A cysteine, set in a helix near an aspartate-rich loop, marks the site considered here on the CdiI immunity protein domain-containing protein from Paraburkholderia. The binder is a nanobody of 119 residues. All structures are modelled, and each effect described reflects how a predicted interface scores rather than any measurement.

Target sequence, possibly one domain of the protein: MKNQSTYPELGHFFRAYLNQDYDLSGDTLAEVVECYKQGTPVDAHERVLSEIERFKGEHPDLDKAFDEAYGQDCSPDLWGHTTASLLMELKQILSE

Starting nanobody: EVQLLESGGGLVQPGGSLRLSCAASGRTENILIMAWFRQAPGKERELVSEINRRGETYYADSVKGRFTISRDNSKNTLYLQMNSLKPEDTAVYYCNAIAREYGKLMPYWGQGTLVTVSS

Predicted complex (target, then binder):
């Protein structure tokens, strides 16, 4: 797997919070992000935002890169999203 | 709810070893994943290692091959075995858990335990 350590905060987010093994069927994306925000300091939120932008900029085939890095943890279509729309929504919630 | 209490920190020389413990109490059956974070003086808190319910682990590149995370479910205790310690490992180490309570994810943190690596 190419290299969750390049995006350490983003990797942690998908492994620990937005993980498909957690039975999140009753949760909204905002509720999951709120748990992340309660569990991490503000500077980590800024790093996740920066890592999302880096991920998008460094990978022209965003769907393939996301699936390779995080597909075991998170499937965007389960949230009604594409990869791009999921990442945009996460940025919006984290910035609020 | 879950309470986390770290122990095992101390002063150690470079090349030495320490084993950190994090005793979890309360509704520990709801814990989904546990982790160690650390914060060095003047630096941001950073992820060190994680372990989920299936025993799958993650390590930051800076500690791979030197640190081992493990969990003893019978004692509800998370461990971090730290070998080949370096001065840059000096930090307060925090235990973290994510639990699912009443259909909601809840984050929990311990108070921290200080590790100092110095000659």
């Amino acid at each position: 797997m190419k290299n969750q350590s390049t995006y350490p905060e983003l990797g942690h987010f998908f492994r620990a919070y937005l993980n498909q093994d957690y039975d999140l069927s009753g949760d909204t994306l905002a509720e999951v992000v709120e748990c992340y925000k309660q569990g991490t300091p503000v500077d980590a939120h800024e790093r996740v935002l920066s890592e999302i932008e880096r991920f998008k900029g460094e990978h022209p085939d965003l769907d393939k890169a996301f699936d390779e890095a995080y597909g075991q943890d998170c499937s965007p279509d389960l949230w009604g999203h594409t990869t791009a729309s999921l990442l945009m929504e996460l940025k919006q919630i984290l910035s609020e | 709810e879950v309470q986390l209490l770290e122990s095992g920190g101390g002063l150690v020389q470079p090349g030495g070893s320490l084993r950190l413990s994090c005793a979890a109490s309360g509704r520990t059956e709801n814990i989904l994943i546990m982790a160690w974070f650390r914060q060095a003086p003047g630096k941001e808190r950073e992820l060190v290692s994680e372990i989920n319910r299936r025993g799958e682990t993650y390590y930051a590149d800076s500690v791979k091959g030197r640190f081992t995370i493990s969990r003893d479910n019978s004692k509800n205790t998370l461990y971090l075995q730290m070998n080949s310690l370096k001065p840059e490992d000096t930090a307060v180490y925090y235990c973290n858990a994510i639990a699912r309570e009443y259909g909601k994810l809840m984050p929990y943190w311990g108070q921290g335990t200080l590790v100092t690596v110095s000659s």

Residues are numbered sequentially along each chain, not by an antibody scheme. In the starting model, the nanobody's CDR3 lies across the target's Tyr17, Cys35 and the acidic loop, while CDR1 meets Ala16 and Tyr22. CDR2 and the framework gather around the target's His12 and Arg15. Each variant alters the incumbent, the best design so far, which stays in place unless outscored.

## Variant 1: position 105

The first substitution is leucine 105 to phenylalanine, in CDR3, where the leucine rests against the target's Leu24, Val32 and Cys35. The variant scores far below the incumbent. No reliable binding arrangement emerges, so there are no new contacts to read, but a rigid aromatic ring may be too large for this hydrophobic recess.

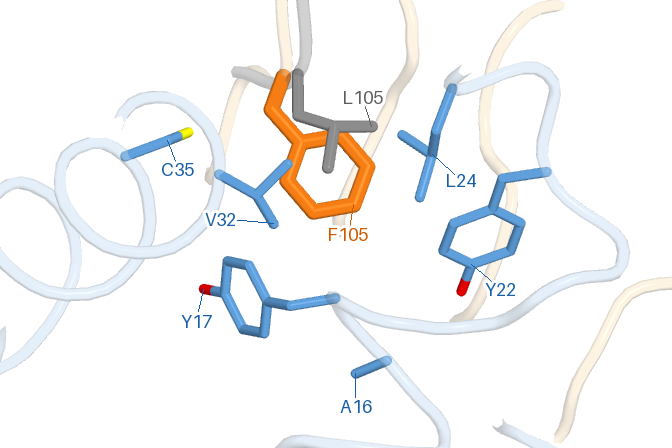
Leucine 105 to phenylalanine near Leu24, Val32 and Cys35, with the old side chain in gray, the new in orange and target residues in blue. Here and below, any dashes link polar atoms that lie close in one sampled model; the text goes by what most predictions agree on, which may be fewer bonds.

## Variant 2: position 32

In CDR1, where the binder leans on the target's Tyr22, the change is leucine 32 to histidine. The score is about level, and the incumbent stays. Histidine meets the same ring, suggesting that this contact does not require an aliphatic side chain.

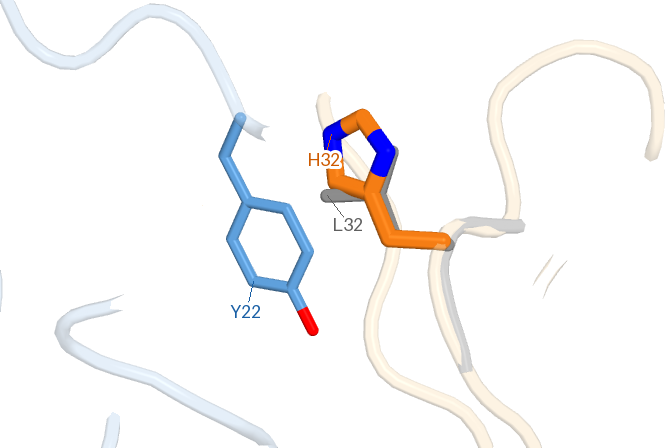
Leucine 32 to histidine beside the target's Tyr22.

## Variant 3: positions 33, 58, 105 and 107

This variant combines isoleucine 33 to serine, tyrosine 58 to asparagine, leucine 105 to threonine and proline 107 to leucine. On the target, the first two old residues touch Ala16 and Arg15 respectively, the leucine occupies the recess, and the proline covers Cys35, Gln38 and Gly39.

Together they score below the incumbent. Ser33 and Thr105 form hydrogen bonds to the target's Ala16 backbone and Asp27, but the nanobody shifts, losing framework contacts with His12, Gly39 and Arg47. The new polar bonds apparently fail to compensate, though no single substitution can be blamed.

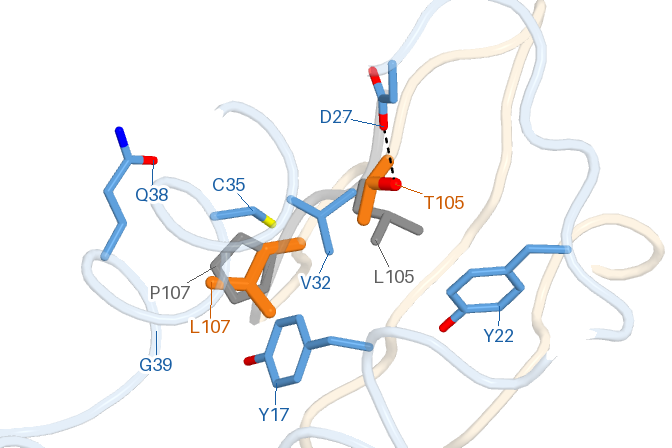
Leucine 105 to threonine and proline 107 to leucine, with the target's Tyr17, Asp27 and Cys35.

## Variant 4: positions 33 and 106

Isoleucine 33 to arginine alters a residue lying on the target's Ala16, and methionine 106 to threonine alters one that only grazes Cys35. The pair falls far below the incumbent, and the model cannot place the nanobody with confidence. A long cation near the target's Arg15 is a plausible cause, but the threonine may also contribute.

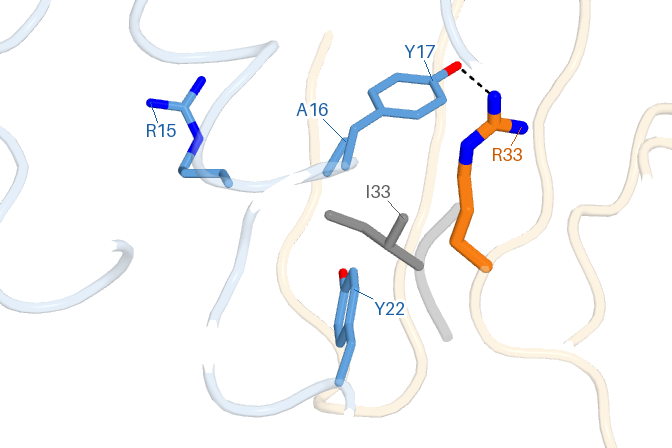
Isoleucine 33 to arginine near the target's Arg15 and Ala16.

## Variant 5: position 105

Leucine 105 to proline returns to the residue touching the target's Leu24, Val32 and Cys35. This variant scores above the incumbent and replaces it. Proline sits against Tyr17 and Cys35, and the salt bridge to the target's Asp27 passes from the binder's Arg100 to Lys104. Its compact ring restricts the backbone, which may hold CDR3 in a shape suited to the recess.

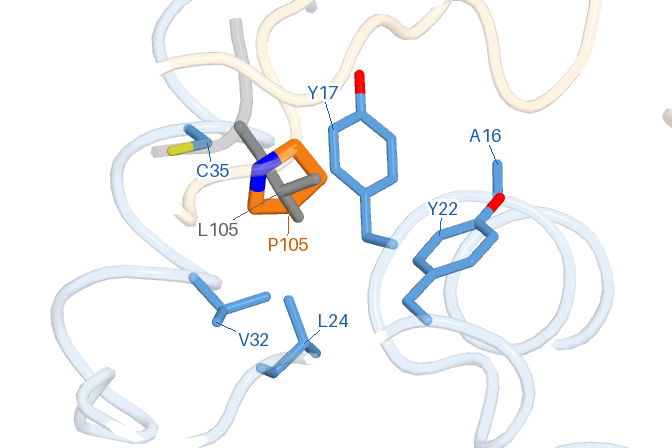
Leucine 105 to proline among the target's Tyr17, Leu24, Val32 and Cys35.

## Variant 6: positions 32 and 100

Leucine 32 to asparagine, at the contact with the target's Tyr22, accompanies arginine 100 to threonine. The arginine lies against the target's Asp23 and hydrogen-bonds to its backbone.

Scoring above the incumbent, the pair is carried forward. Asn32 keeps the Tyr22 contact, while Thr100 only brushes the loop. The binder's Ile33 now reaches Arg15, and Ile98 reaches Ala16. Removing a long side chain may let the surfaces settle closer, although the two substitutions are not tested apart.

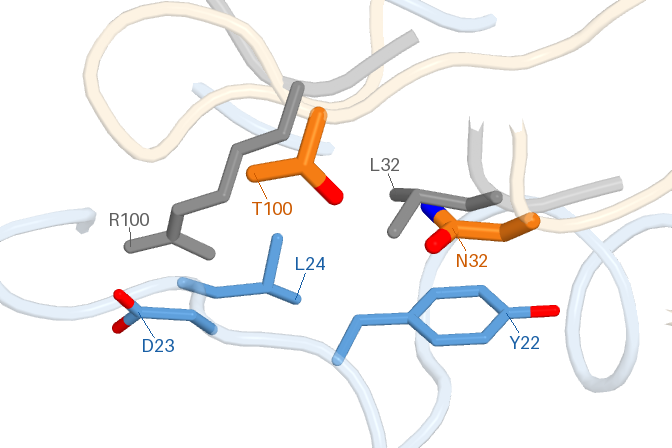
Arginine 100 to threonine and leucine 32 to asparagine, with the target's Tyr22, Asp23 and Leu24.

## Variant 7: position 98

Isoleucine 98 to valine shortens a CDR3 residue lying on the target's Ala16 and Tyr17. The score is essentially unchanged, and isoleucine is retained. Valine reaches both partners, so the extra carbon seems dispensable.

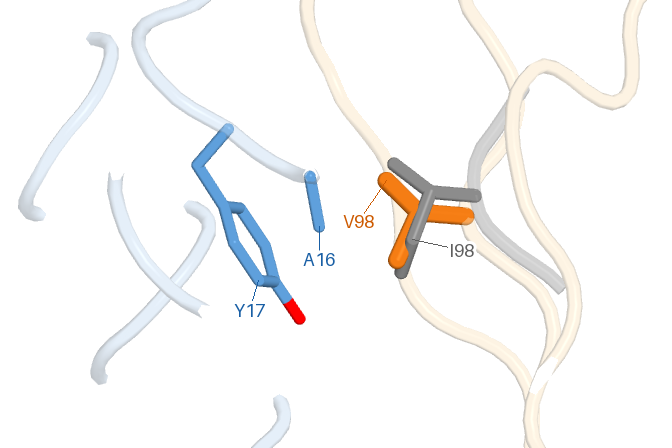
Isoleucine 98 to valine against the target's Ala16 and Tyr17.

## Variant 8: positions 57 and 104

Threonine 57 to proline affects a CDR2 residue with no lasting target contact, and lysine 104 to valine affects one touching the target's Cys35. The result lies below the incumbent. Valine still meets Cys35, so the contacts leave the decline unexplained.

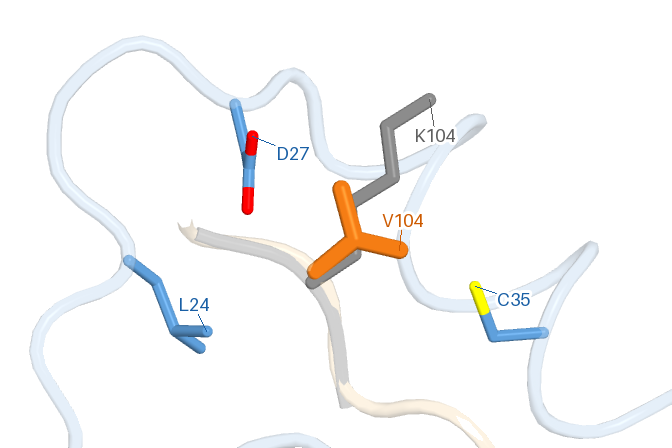
Lysine 104 to valine near the target's Asp27 and Cys35.

## Variant 9: positions 105 and 107

The substitutions are proline 105 to asparagine and proline 107 to isoleucine. In the incumbent, Pro105 touches the target's Tyr17, Leu24, Val32 and Cys35, and Pro107 touches Tyr17 and Gly39.

The variant scores far below the incumbent. Asn105 hydrogen-bonds to Asp27 and the Tyr17 backbone but leaves Leu24 and Val32, while Ile107 exchanges Gly39 for Cys35. Neighbouring CDR3 residues bond to the target's Gly26. Without its prolines the loop probably rearranges, at the expense of nonpolar contact.

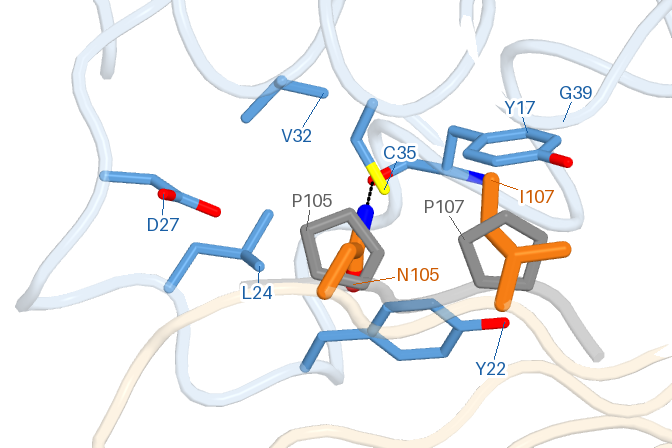
Proline 105 to asparagine and proline 107 to isoleucine, with the target's Tyr17, Asp27, Cys35 and Gly39.

## Variant 10: positions 32, 58, 104 and 105

Here asparagine 32 to leucine joins tyrosine 58 to tryptophan, lysine 104 to arginine and proline 105 to valine. The old residues contact, in order, the target's Tyr22, Gln4 with Arg15, Cys35, and the recess.

The combination ranks far below the incumbent. Trp58 adds the target's Pro8 and Arg104 forms a salt bridge with Asp27, but neither Arg104 nor Val105 touches Cys35. Withdrawal from that helix could account for the fall, though the other changes remain suspects.

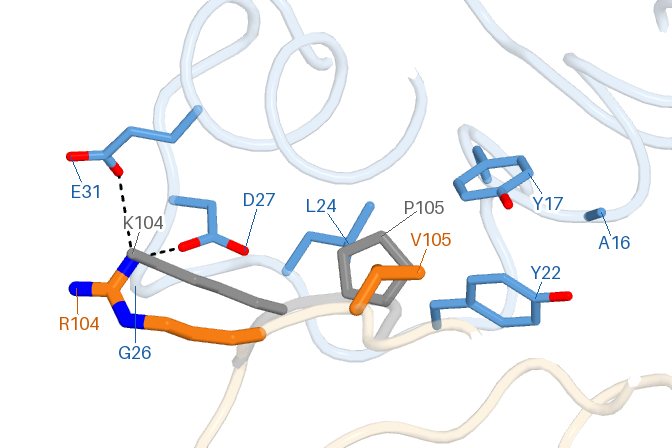
Proline 105 to valine and lysine 104 to arginine, with the target's Tyr17, Leu24 and Asp27.

## Variant 11: positions 50, 56, 104 and 105

Glutamate 50 to aspartate and glutamate 56 to aspartate are combined with lysine 104 to tyrosine and proline 105 to valine. The binder's Glu50 hydrogen-bonds to the target's His12 and pairs with Arg15, whereas Glu56 has no stable partner. Both CDR3 residues touch Cys35.

This set scores far below the incumbent. Asp50 keeps the salt bridge but loses the His12 bond, and Tyr104 moves to the target's Gly26 and Asp27. Val105 retains Cys35 this time, so the shorter acid or lost proline rigidity may matter more.

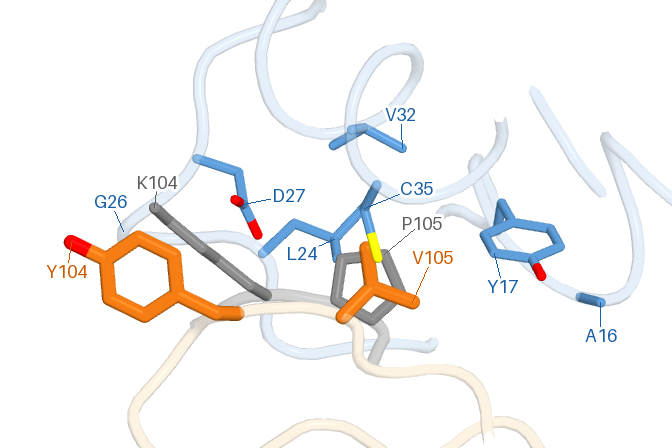
Proline 105 to valine and lysine 104 to tyrosine, with the target's Tyr17, Gly26, Asp27 and Cys35.

## Variant 12: position 58

Tyrosine 58 to arginine replaces a CDR2 ring resting on the target's Gln4 and Arg15. The score drops below the incumbent's. Arginine hydrogen-bonds to Gln4 but brings its positive charge close to Arg15, and repulsion probably adds to the cost of losing the ring.

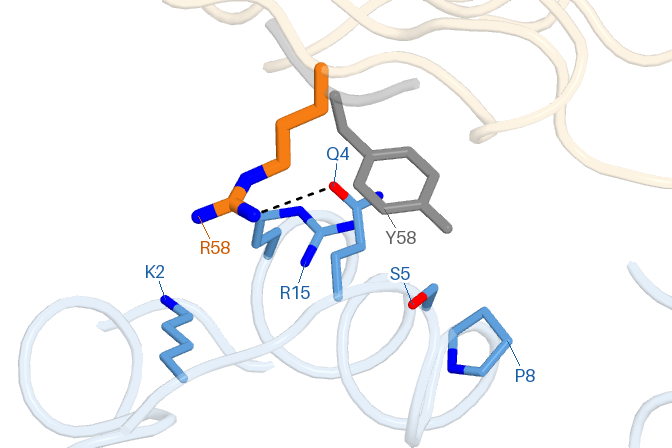
Tyrosine 58 to arginine near the target's Gln4 and Arg15.

## Variant 13: position 58

Tyrosine 58 to glycine removes the same side chain from the target's Gln4 and Arg15. It too scores below the incumbent. Only a faint contact with the target's Met1 remains. Since no charge is introduced, the ring's packing itself appears useful.

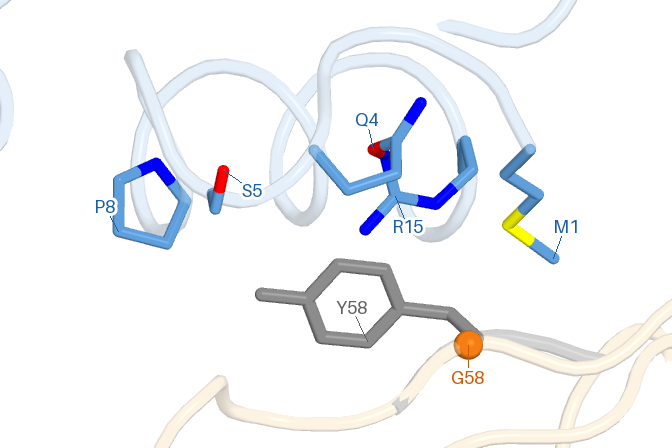
Tyrosine 58 to glycine, with the target's Met1, Gln4 and Arg15.

## Variant 14: positions 50, 58, 98 and 103

Glutamate 50 to aspartate and tyrosine 58 to tryptophan alter two partners of the target's Arg15. With them come isoleucine 98 to lysine, over Ala16 and Tyr17, and glycine 103 to asparagine, which scarcely meets the acidic loop.

The variant lands far below the incumbent. Asp50 keeps both polar interactions, Trp58 trades the target's Gln4 for Pro8, and Lys98 and Asn103 hydrogen-bond to His12 and Asp23 respectively. These contacts do not explain the fall, though burying a lysine on a nonpolar patch could be costly.

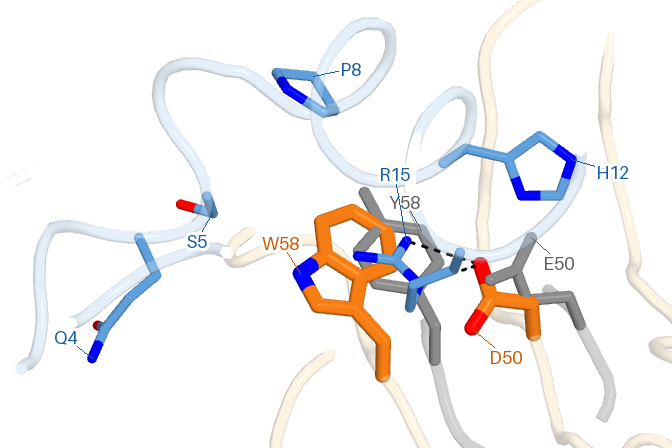
Tyrosine 58 to tryptophan and glutamate 50 to aspartate, with the target's Pro8, His12 and Arg15.

## Variant 15: positions 32, 58, 103 and 104

The substitutions are asparagine 32 to glutamine, tyrosine 58 to phenylalanine, glycine 103 to lysine and lysine 104 to leucine. The old residues meet, in order, the target's Tyr22, Gln4 with Arg15, the edge of the acidic loop, and Cys35.

The combination scores above the incumbent and succeeds it. Gln32 stays on Tyr22, and Phe58 adds the target's Ser5. Lys103 forms a salt bridge with Asp23 and a hydrogen bond to Ser25, while Leu104 spans Asp27, Glu31 and Cys35. Complementary charge and broader packing are likely contributors, but none is isolated.

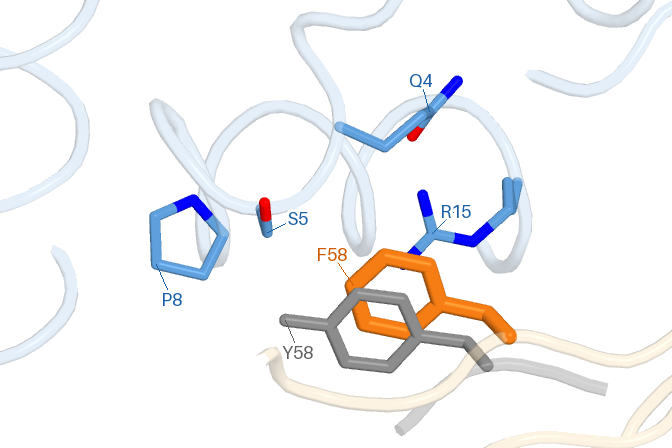
Tyrosine 58 to phenylalanine against the target's Gln4, Ser5 and Arg15.

## Variant 16: positions 58 and 104

Phenylalanine 58 to serine acts at the target's Gln4, Ser5 and Arg15, and leucine 104 to tyrosine at Asp27, Glu31 and Cys35. The pair scores below the incumbent. Tyr104 keeps those partners, but Ser58 offers only a hydrogen bond to Arg15, and the binder's Lys103 releases Ser25. Losing the ring at 58 is a likely factor, as with glycine.

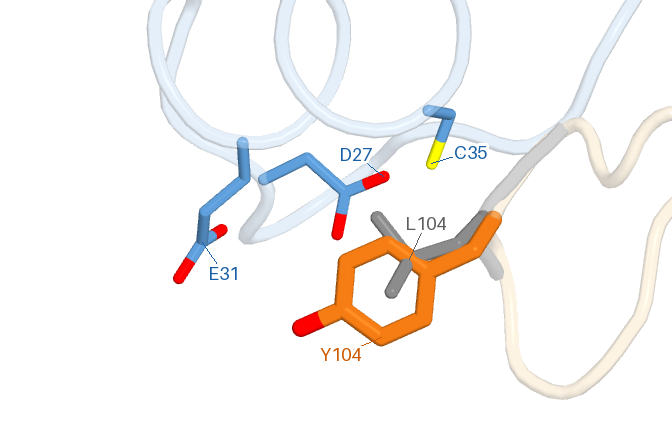
Leucine 104 to tyrosine beside the target's Asp27, Glu31 and Cys35.

## Variant 17: positions 33, 50, 103 and 104

Isoleucine 33 to lysine and glutamate 50 to aspartate change residues beside the target's Arg15. Lysine 103 to phenylalanine replaces the partner of Asp23 and Ser25, and leucine 104 to asparagine the residue spanning Asp27, Glu31 and Cys35.

The score falls far below the incumbent's. Lys33 places a like charge near Arg15, Asp50 loses His12, Phe103 cannot form the salt bridge, and Asn104 keeps only Cys35. Any of these could weaken predicted binding.

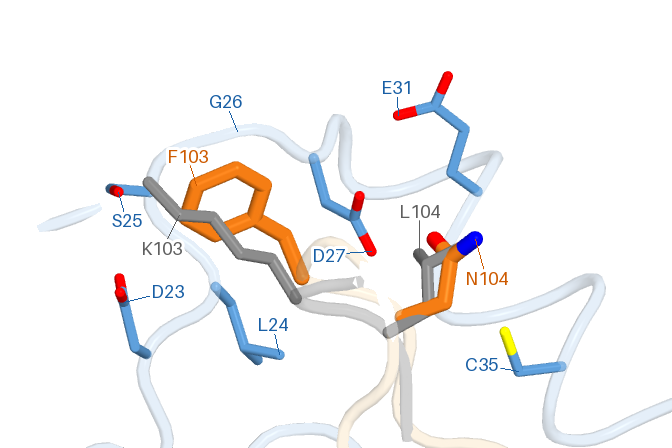
Lysine 103 to phenylalanine and leucine 104 to asparagine, with the target's Asp23, Ser25 and Cys35.

## Variant 18: positions 58 and 100

Phenylalanine 58 to leucine, at the target's Gln4, Ser5 and Arg15, is paired with threonine 100 to arginine, at Tyr22. The variant scores far below the incumbent. Leu58 exchanges Ser5 for Asn3. Arg100 bonds to Asp27 and the Asp23 backbone, but the binder's Lys103 loses its packing on Asp23 and its bond to Ser25. The two cations may compete for one loop, compounding the loss of the aromatic ring.

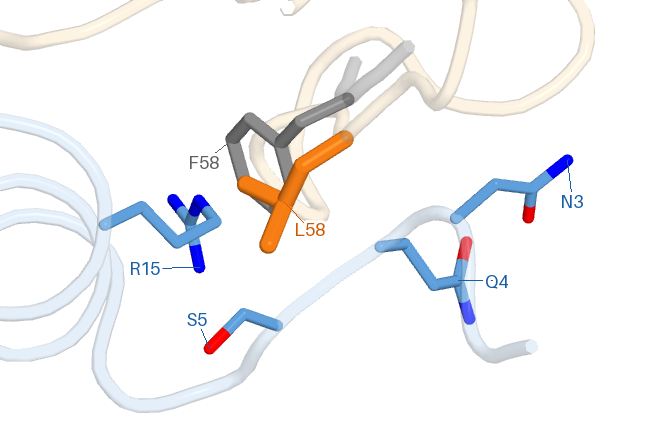
Phenylalanine 58 to leucine near the target's Asn3, Gln4 and Arg15.

## What the predictions favor

The best design overall is variant 15, which scores far above the starting nanobody and has a confidently predicted interface. It differs from the start at Gln32, Phe58, Thr100, Lys103, Leu104 and Pro105.

Final sequence: EVQLLESGGGLVQPGGSLRLSCAASGRTENIQIMAWFRQAPGKERELVSEINRRGETFYADSVKGRFTISRDNSKNTLYLQMNSLKPEDTAVYYCNAIATEYKLPMPYWGQGTLVTVSS

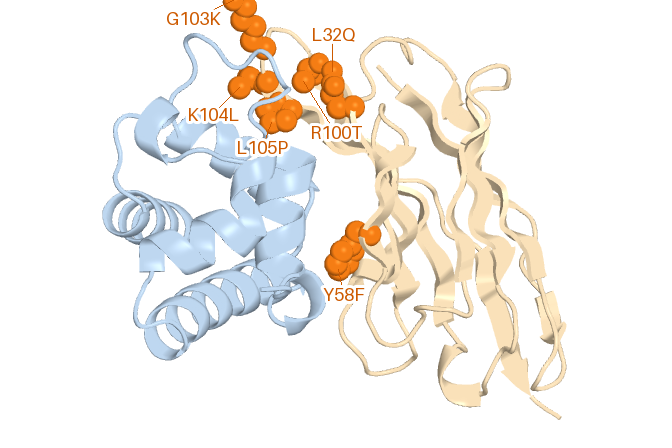
The final complex, with the target pale blue, the binder pale orange and side chains that differ from the start as orange spheres.

Around the target's Tyr17 and Cys35, the predictions favor compact, nonpolar CDR3 residues. Proline at binder position 105 is the only improvement isolated by a single substitution. It is supported by Pro107, Leu104 and isoleucine or valine at 98. At the acidic loop, the preferred arrangement is lysine at 103 with a small residue at 100, although both were introduced in combinations. Position 32, on the target's Tyr22, tolerates varied side chains.

Around the target's His12 and Arg15, the models favor phenylalanine or tyrosine at binder position 58, isoleucine at 33 and glutamate at 50. Aspartate at 50 and tryptophan at 58 appear only in poorly scoring combinations, so their individual costs are uncertain. The binder's Phe37, Glu44, Leu47, Arg54, Asp61 and Trp109 also contact the target but are never varied.

The predictions discourage a bulky ring at 105, loss of the ring at 58, and positive charge beside the target's Arg15. Added hydrogen bonds and salt bridges are no assurance of a better score, particularly when they come at the expense of close packing.